# Fitting a minibinder to an MPN domain protein

A leucine on one of the target's helices lay at the heart of this site, with a methionine and an isoleucine beside it, acidic residues farther along, and a pair of tyrosines on a nearby loop. The target was an MPN domain-containing protein from Chloroflexota, and its partner was a 63-residue minibinder.

Target sequence: MEEKVLQVKRPLFQVMLEHLQAHYPLEACGILAGTANHACHMYVVDNSLNSPTAYKMDPQQQLQAMIDLEERGWEMVALFHSHPTGPERPSQADIAQAYYPASVYVIVSLADRDNPVVRGFYIENGRYHEVKINVE

Starting binder: RRRIILEFALPDFSRAELLELLQDVAEERGFEIVGDPEPVDDDPGSAMWRFEFDVDDESRRRR

Structure prediction before any mutation:
């Protein structure tokens, strides 16, 4: 199996964290776009559920983001969402709704808001495995 | 012009609802969808749809 690392520049990483923190205690989400596992752009996508324990990206905003990144010559390198009080790993719902096996699922636990825990995973066929995230 | 193939998961949408969503987005962004969306595979539990559209340099430069 090919081992992959998601690369994110620190300013983009901070913008992602700020977005997720601003929605606490609700789950929030978005998309990271780029090339060759390097994220260079973030799309904010509304959580249509308005829930602290579940998320679903707004379908129109998600589609617009995915089209926009393709028009710019990018790939959807990651989808991210927060767990305001939940674990640092994918929930069963996250696993069941992971339709994009080539993208990294970035999960940000805000259980300790002063020290967010950011982990990445590939999710496919009811399974997941961790991917290293390098903030540069 | 460049042809883009996009796969998109819509587990809660019918084909008709997907087409309506795609038309709304295409109109807003100023592109045309090529052909009809097709399911990605024959699995009736699959939520993935494939569609195609063309992009050009003039559209990107105006946006």

Every complex here was modeled, and every binding outcome was predicted from those models rather than measured.

At the outset, the binder's first strand ran past target E70, M66 and L63 toward the tyrosines, Y99 and Y100. Its first helix also lay against L63, while its second strand and the preceding loop covered target I67. Each trial altered the best design so far, which we will call the parent sequence.

## Trial 1: R2→Y

With R2→Y, at the start of the first strand, computed binding went up. The arginine had hydrogen-bonded to the backbone of target E70 and E71, and the tyrosine bonded to E71. A more rigid side chain may have been cheaper to hold in place. Although binder R29 lost its salt bridge to target D68, Y2 entered the parent sequence.

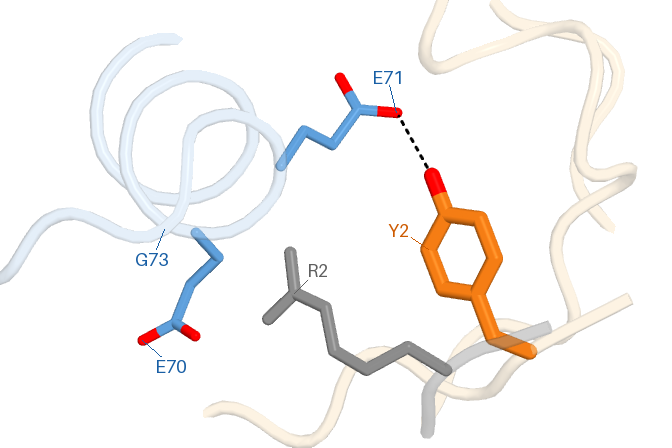
R2→Y, with the old side chain in gray, the new one in orange, and target E70, E71 and G73 in blue. Each close-up shows one of several predicted models, with close polar atoms joined by dashes; the text goes by what most predictions agree on, which may be fewer bonds.

## Trial 2: F31→S

The change F31→S, in the loop after the first helix, underperformed in silico. The phenylalanine ring had rested on target I67, whereas the small, polar serine found no lasting partner. Binder R29 regained its salt bridge to target D68, but that apparently could not repay the lost hydrophobic cover. F31 stayed.

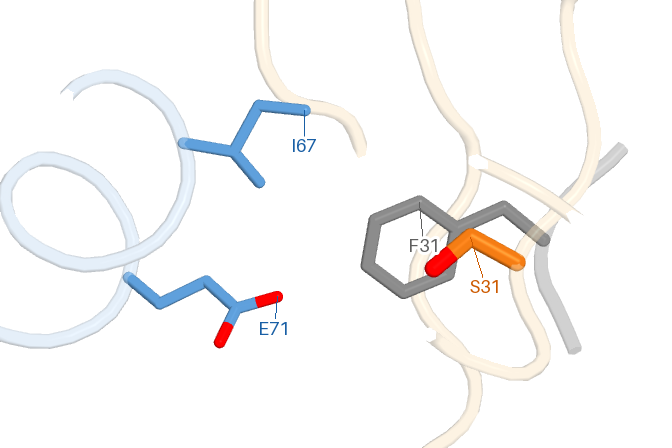
F31→S beside target I67 and E71.

## Trial 3: F53→V

On the second strand, F53→V ranked lower and was dropped. This ring had also leaned on target I67, and valine made no stable contact with the target. Notice that valine is still hydrophobic, which suggests that the position needed reach as well as nonpolar character.

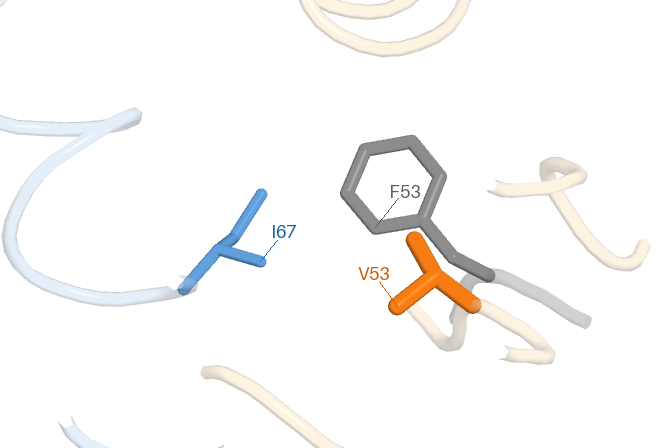
F53→V beside target I67.

## Trial 4: L6→I and F8→I

Together, L6→I and F8→I on the first strand were expected to enhance affinity. Binder L6 had touched target M66 and E70, while I6 met L63, M66 and I67, the hydrophobic middle of the site. Binder I8 gave up the ring's contact with target P59 but kept Q62, L63 and M66.

Isoleucine branches close to the backbone and generally suits strands, so both packing and strand stability may have contributed. Neither change was tested alone, and both were carried forward.

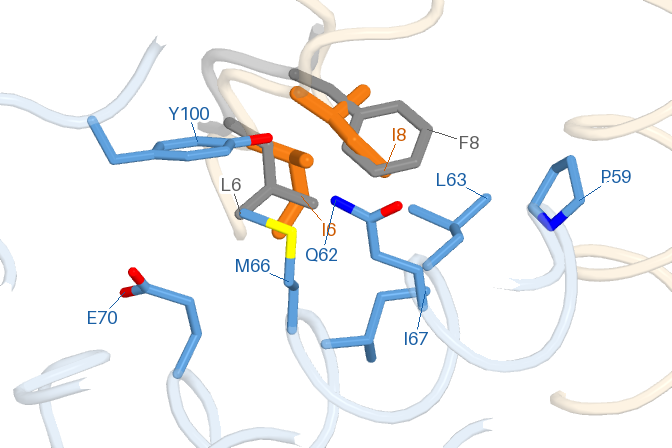
L6→I and F8→I among target P59, Q62, L63, M66, I67, E70 and Y100.

## Trial 5: I4→E, I8→H, F31→Y and F53→M

Combining I4→E, I8→H, F31→Y and F53→M sent computed binding sharply down, and the set was discarded. The binder could not be placed reliably, so we have only the old contacts to reason from. Glutamate at position 4 may have been repelled by target E70 and E71, and histidine brought polarity to a position that had faced L63 and M66. Both rings covering target I67 were altered too, so no single change could be blamed.

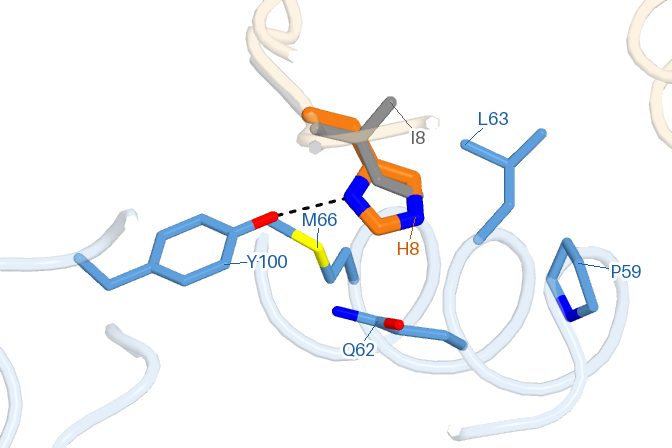
I8→H with target P59, Q62, L63, M66 and Y100.

## Trial 6: L22→F and V25→I

In the first helix, L22→F with V25→I ranked below the parent sequence, and neither was kept. Binder L22 had only grazed target L63, and phenylalanine made no lasting contact. Binder I25 retained the valine's contacts with target L63 and Q64 and added Q60. These contacts did not readily explain the decline.

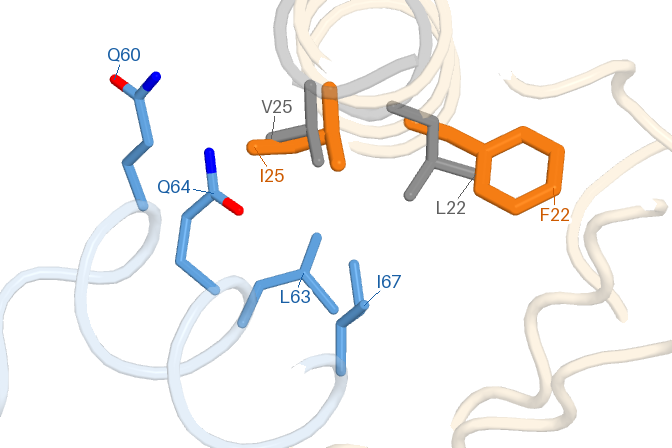
L22→F and V25→I near target Q60, L63, Q64 and I67.

## Trial 7: R29→L

Farther along that helix, R29→L was expected to reduce affinity. Consider what the arginine had been doing: lying against target I67, hydrogen-bonding to Q64 and forming a salt bridge with E71. Leucine preserved only the I67 contact. The polar interactions were the likely loss, and R29 remained.

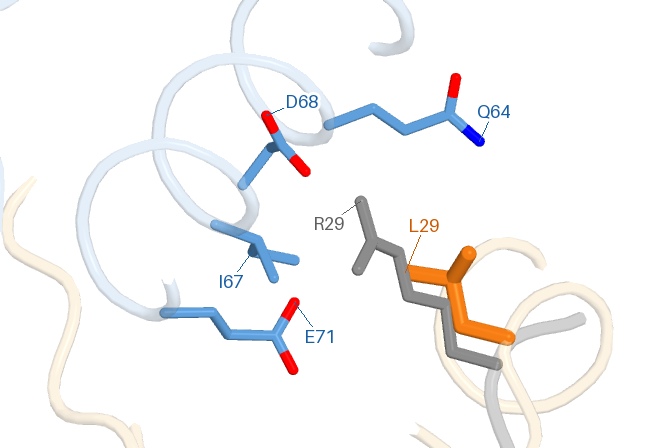
R29→L facing target Q64, I67, D68 and E71.

## Trial 8: M48→K

M48→K, on the second strand, left computed binding essentially unchanged. Methionine had nestled against target Y99 and Y100. Lysine still lay against Y100 and hydrogen-bonded to the backbone of Y99, plausibly an even trade for a long chain with a polar tip. The parent sequence kept M48.

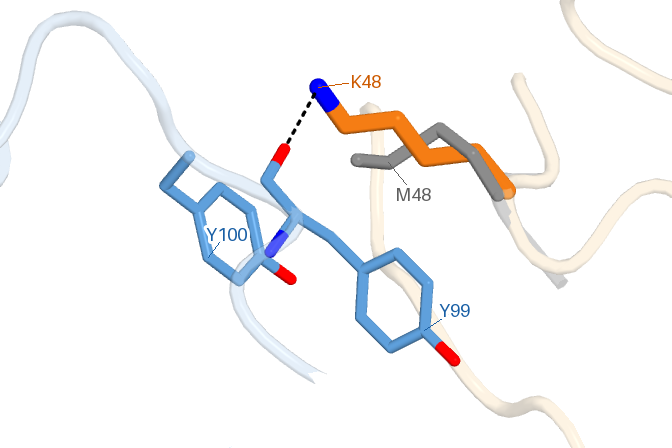
M48→K next to target Y99 and Y100.

## Trial 9: Y2→R and R29→I

The reversion Y2→R, paired with R29→I, underperformed in silico and was set aside. The restored arginine only brushed target E71, where tyrosine had made a hydrogen bond. Binder I29, like leucine before it, held target I67 but lost the polar links to Q64 and E71. The earlier single changes suggested that both substitutions carried a cost.

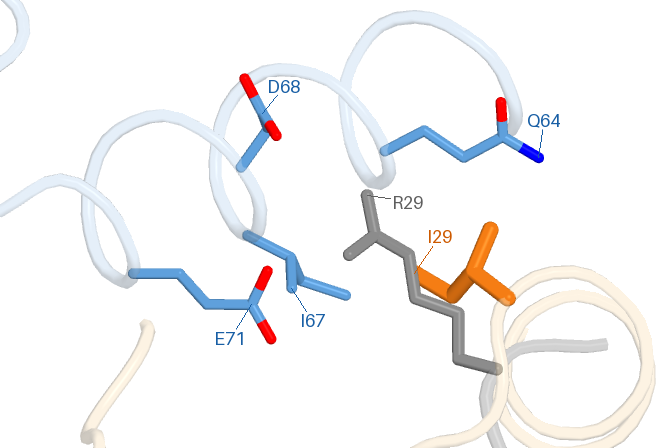
R29→I facing target Q64, I67, D68 and E71.

## Trial 10: D12→E, L22→V, R29→P and F31→G

The design with D12→E, L22→V, R29→P and F31→G ranked far lower and was abandoned. Binder V22 touched target L63, but loop position 12 lost its salt bridge to target K56, and positions 29 and 31 both let go of the target, including I67. A proline in the helix and a flexible glycine just beyond it may also have unsettled the binder's fold.

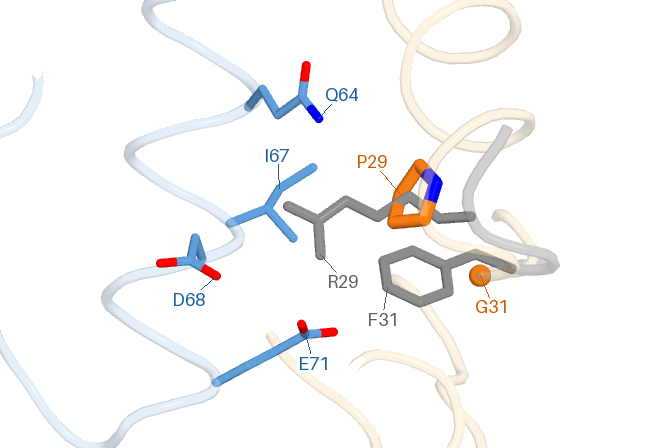
R29→P and F31→G opposite target Q64, I67, D68 and E71.

## Trial 11: I6→F

Back on the first strand, I6→F sent computed binding down. The ring kept target M66 and I67 but exchanged L63 for E70, while binder Y2 and I4 lost their contacts with target E71. The extra bulk probably fitted the central patch less well, and I6 was retained.

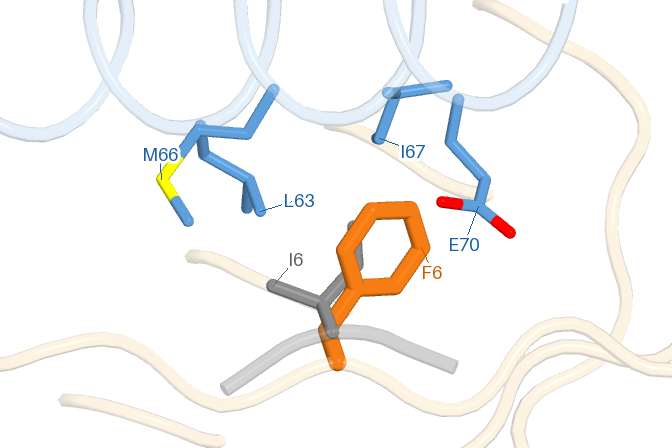
I6→F against target L63, M66, I67 and E70.

## Trial 12: I4→F and P11→M

The pair I4→F and P11→M underperformed by a wide margin in silico and went no further. Binder F4 touched target E70 and E71, as isoleucine had. In the loop, where proline had skimmed target Y99, methionine met Q97 and Y99 and made a backbone hydrogen bond to K56.

The losses lay elsewhere: binder Y2, I6 and D12 gave up their interactions with target E71, L63 and K56, respectively. Local gains may have come at the expense of the wider fit.

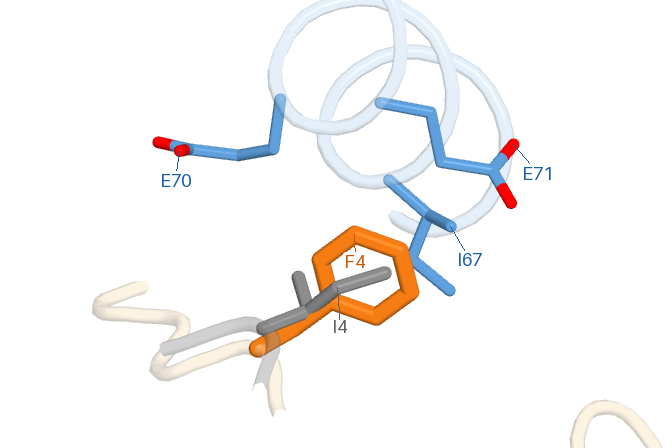
I4→F near target I67, E70 and E71.

## Trial 13: I8→R

On its own, I8→R was expected to reduce affinity greatly. Isoleucine had sat against target Q62, L63 and M66. Arginine kept M66 and formed a salt bridge with E70, but the binder shifted, and its I6 came off target L63. A charge seemed poorly suited to this largely nonpolar spot, and I8 stayed.

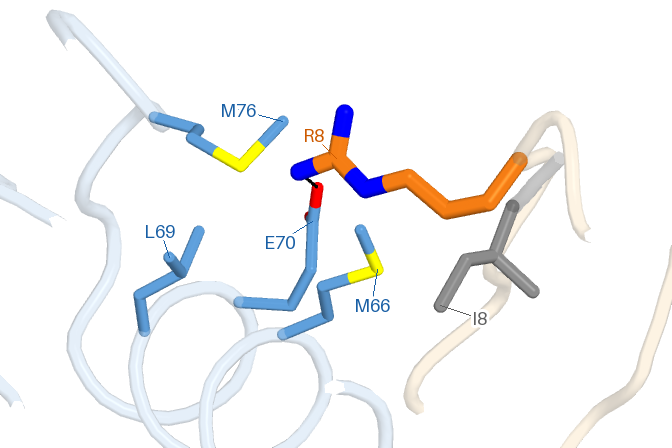
I8→R, with the old binder overlaid on the new pose, near target M66, L69, E70 and M76.

## Trial 14: E7→D, Q23→R, G35→R and D57→E

The scattered changes E7→D, Q23→R, G35→R and D57→E outperformed the parent sequence in silico, and all were adopted. Strand position 7 made only glancing contact with target M66 and Y100, before and after. The others, in the two helices and a loop, had no stable target contact in either form.

Elsewhere, target E70 traded binder I4 for I6, and binder D12 lost its salt bridge. The contacts offered no clear explanation for the gain.

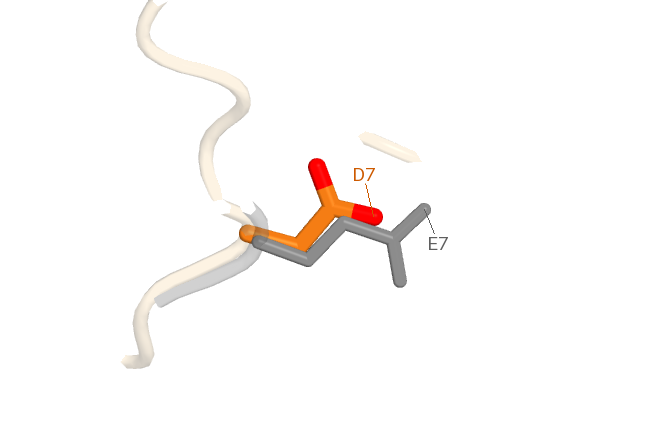
E7→D, with no target residue close enough to be drawn.

## Trial 15: I5→S

With I5→S, computed binding went down steeply, so I5 was kept. This isoleucine had made no lasting target contact, and serine scarcely reached target E70. Yet neighboring I6 lost target L63, and binder E28 lost a hydrogen bond to target Q60. Perhaps I5 supported the strand that presented the contacting side chains.

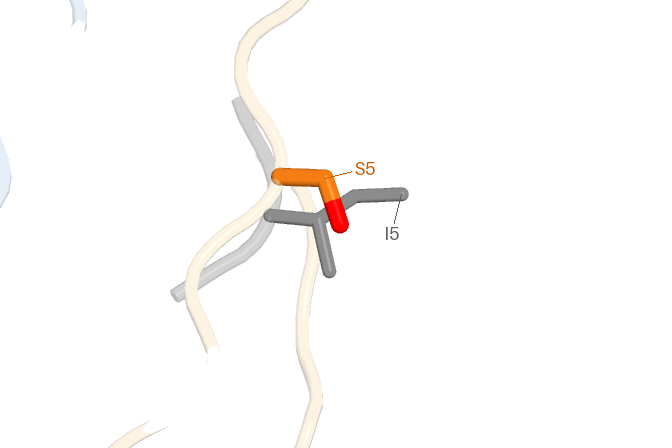
I5→S, with no target residue near enough to appear.

## Trial 16: I6→M, D7→F, A9→F and V25→M

Introducing I6→M, D7→F, A9→F and V25→M gave a design that ranked far lower, and none was kept. Binder M6 lacked the isoleucine's contact with target L63, and F7 remained peripheral. Binder F9 kept its backbone hydrogen bond to target Y100 but stopped packing against it. Although binder M25 added target I67, Y2 and I4 lost target E71. Crowding was plausible, but the effects could not be separated.

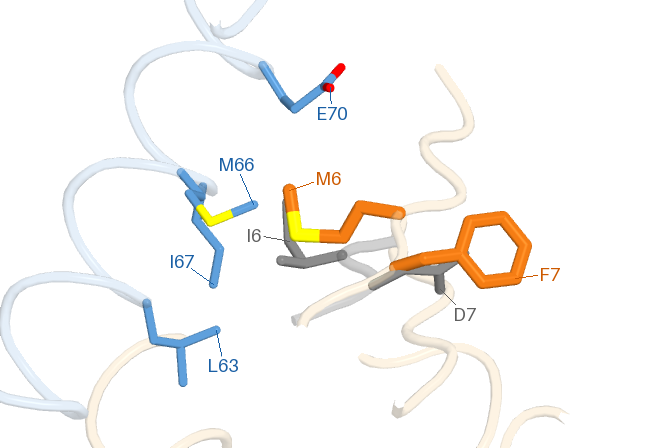
I6→M and D7→F near target L63, M66, I67 and E70.

## What the predictions favored

The best design came from trial 14 and ranked far higher than the start. It carried R2→Y, L6→I, E7→D, F8→I, Q23→R, G35→R and D57→E.

Final binder: RYRIIIDIALPDFSRAELLELLRDVAEERGFEIVRDPEPVDDDPGSAMWRFEFDVDEESRRRR

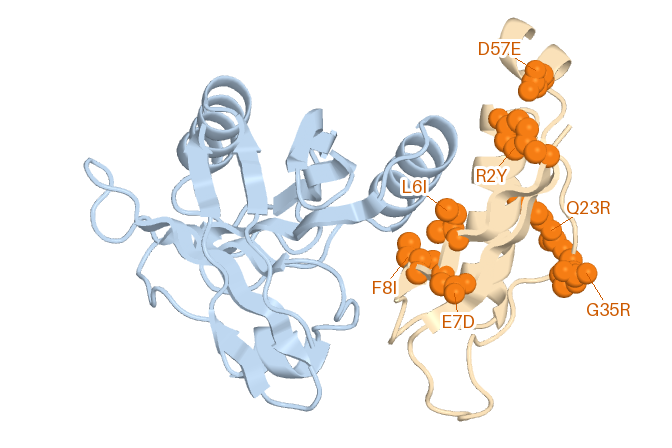
The whole final complex, with the target in pale blue, the binder in pale orange, and side chains that differ from the start as orange spheres.

So what did this target want? The predictions favored close hydrophobic cover over target L63, M66 and I67, supplied by isoleucines at binder positions 6 and 8 and phenylalanines at 31 and 53. Binder L21, V25 and F51 completed the packing around L63. At the polar rim, they favored tyrosine at position 2, bonding to target E71, and arginine at 29, reaching both Q64 and E71. At the target's tyrosine loop, binder A9 provided packing and a backbone hydrogen bond, while position 48 accepted methionine or lysine.

The predictions argued against shrinking the rings at 31 and 53, removing the polar tip at 29, placing phenylalanine at 6 or putting arginine at 8. They also strongly preferred isoleucine to serine at position 5, even though that isoleucine made no lasting contact with the target.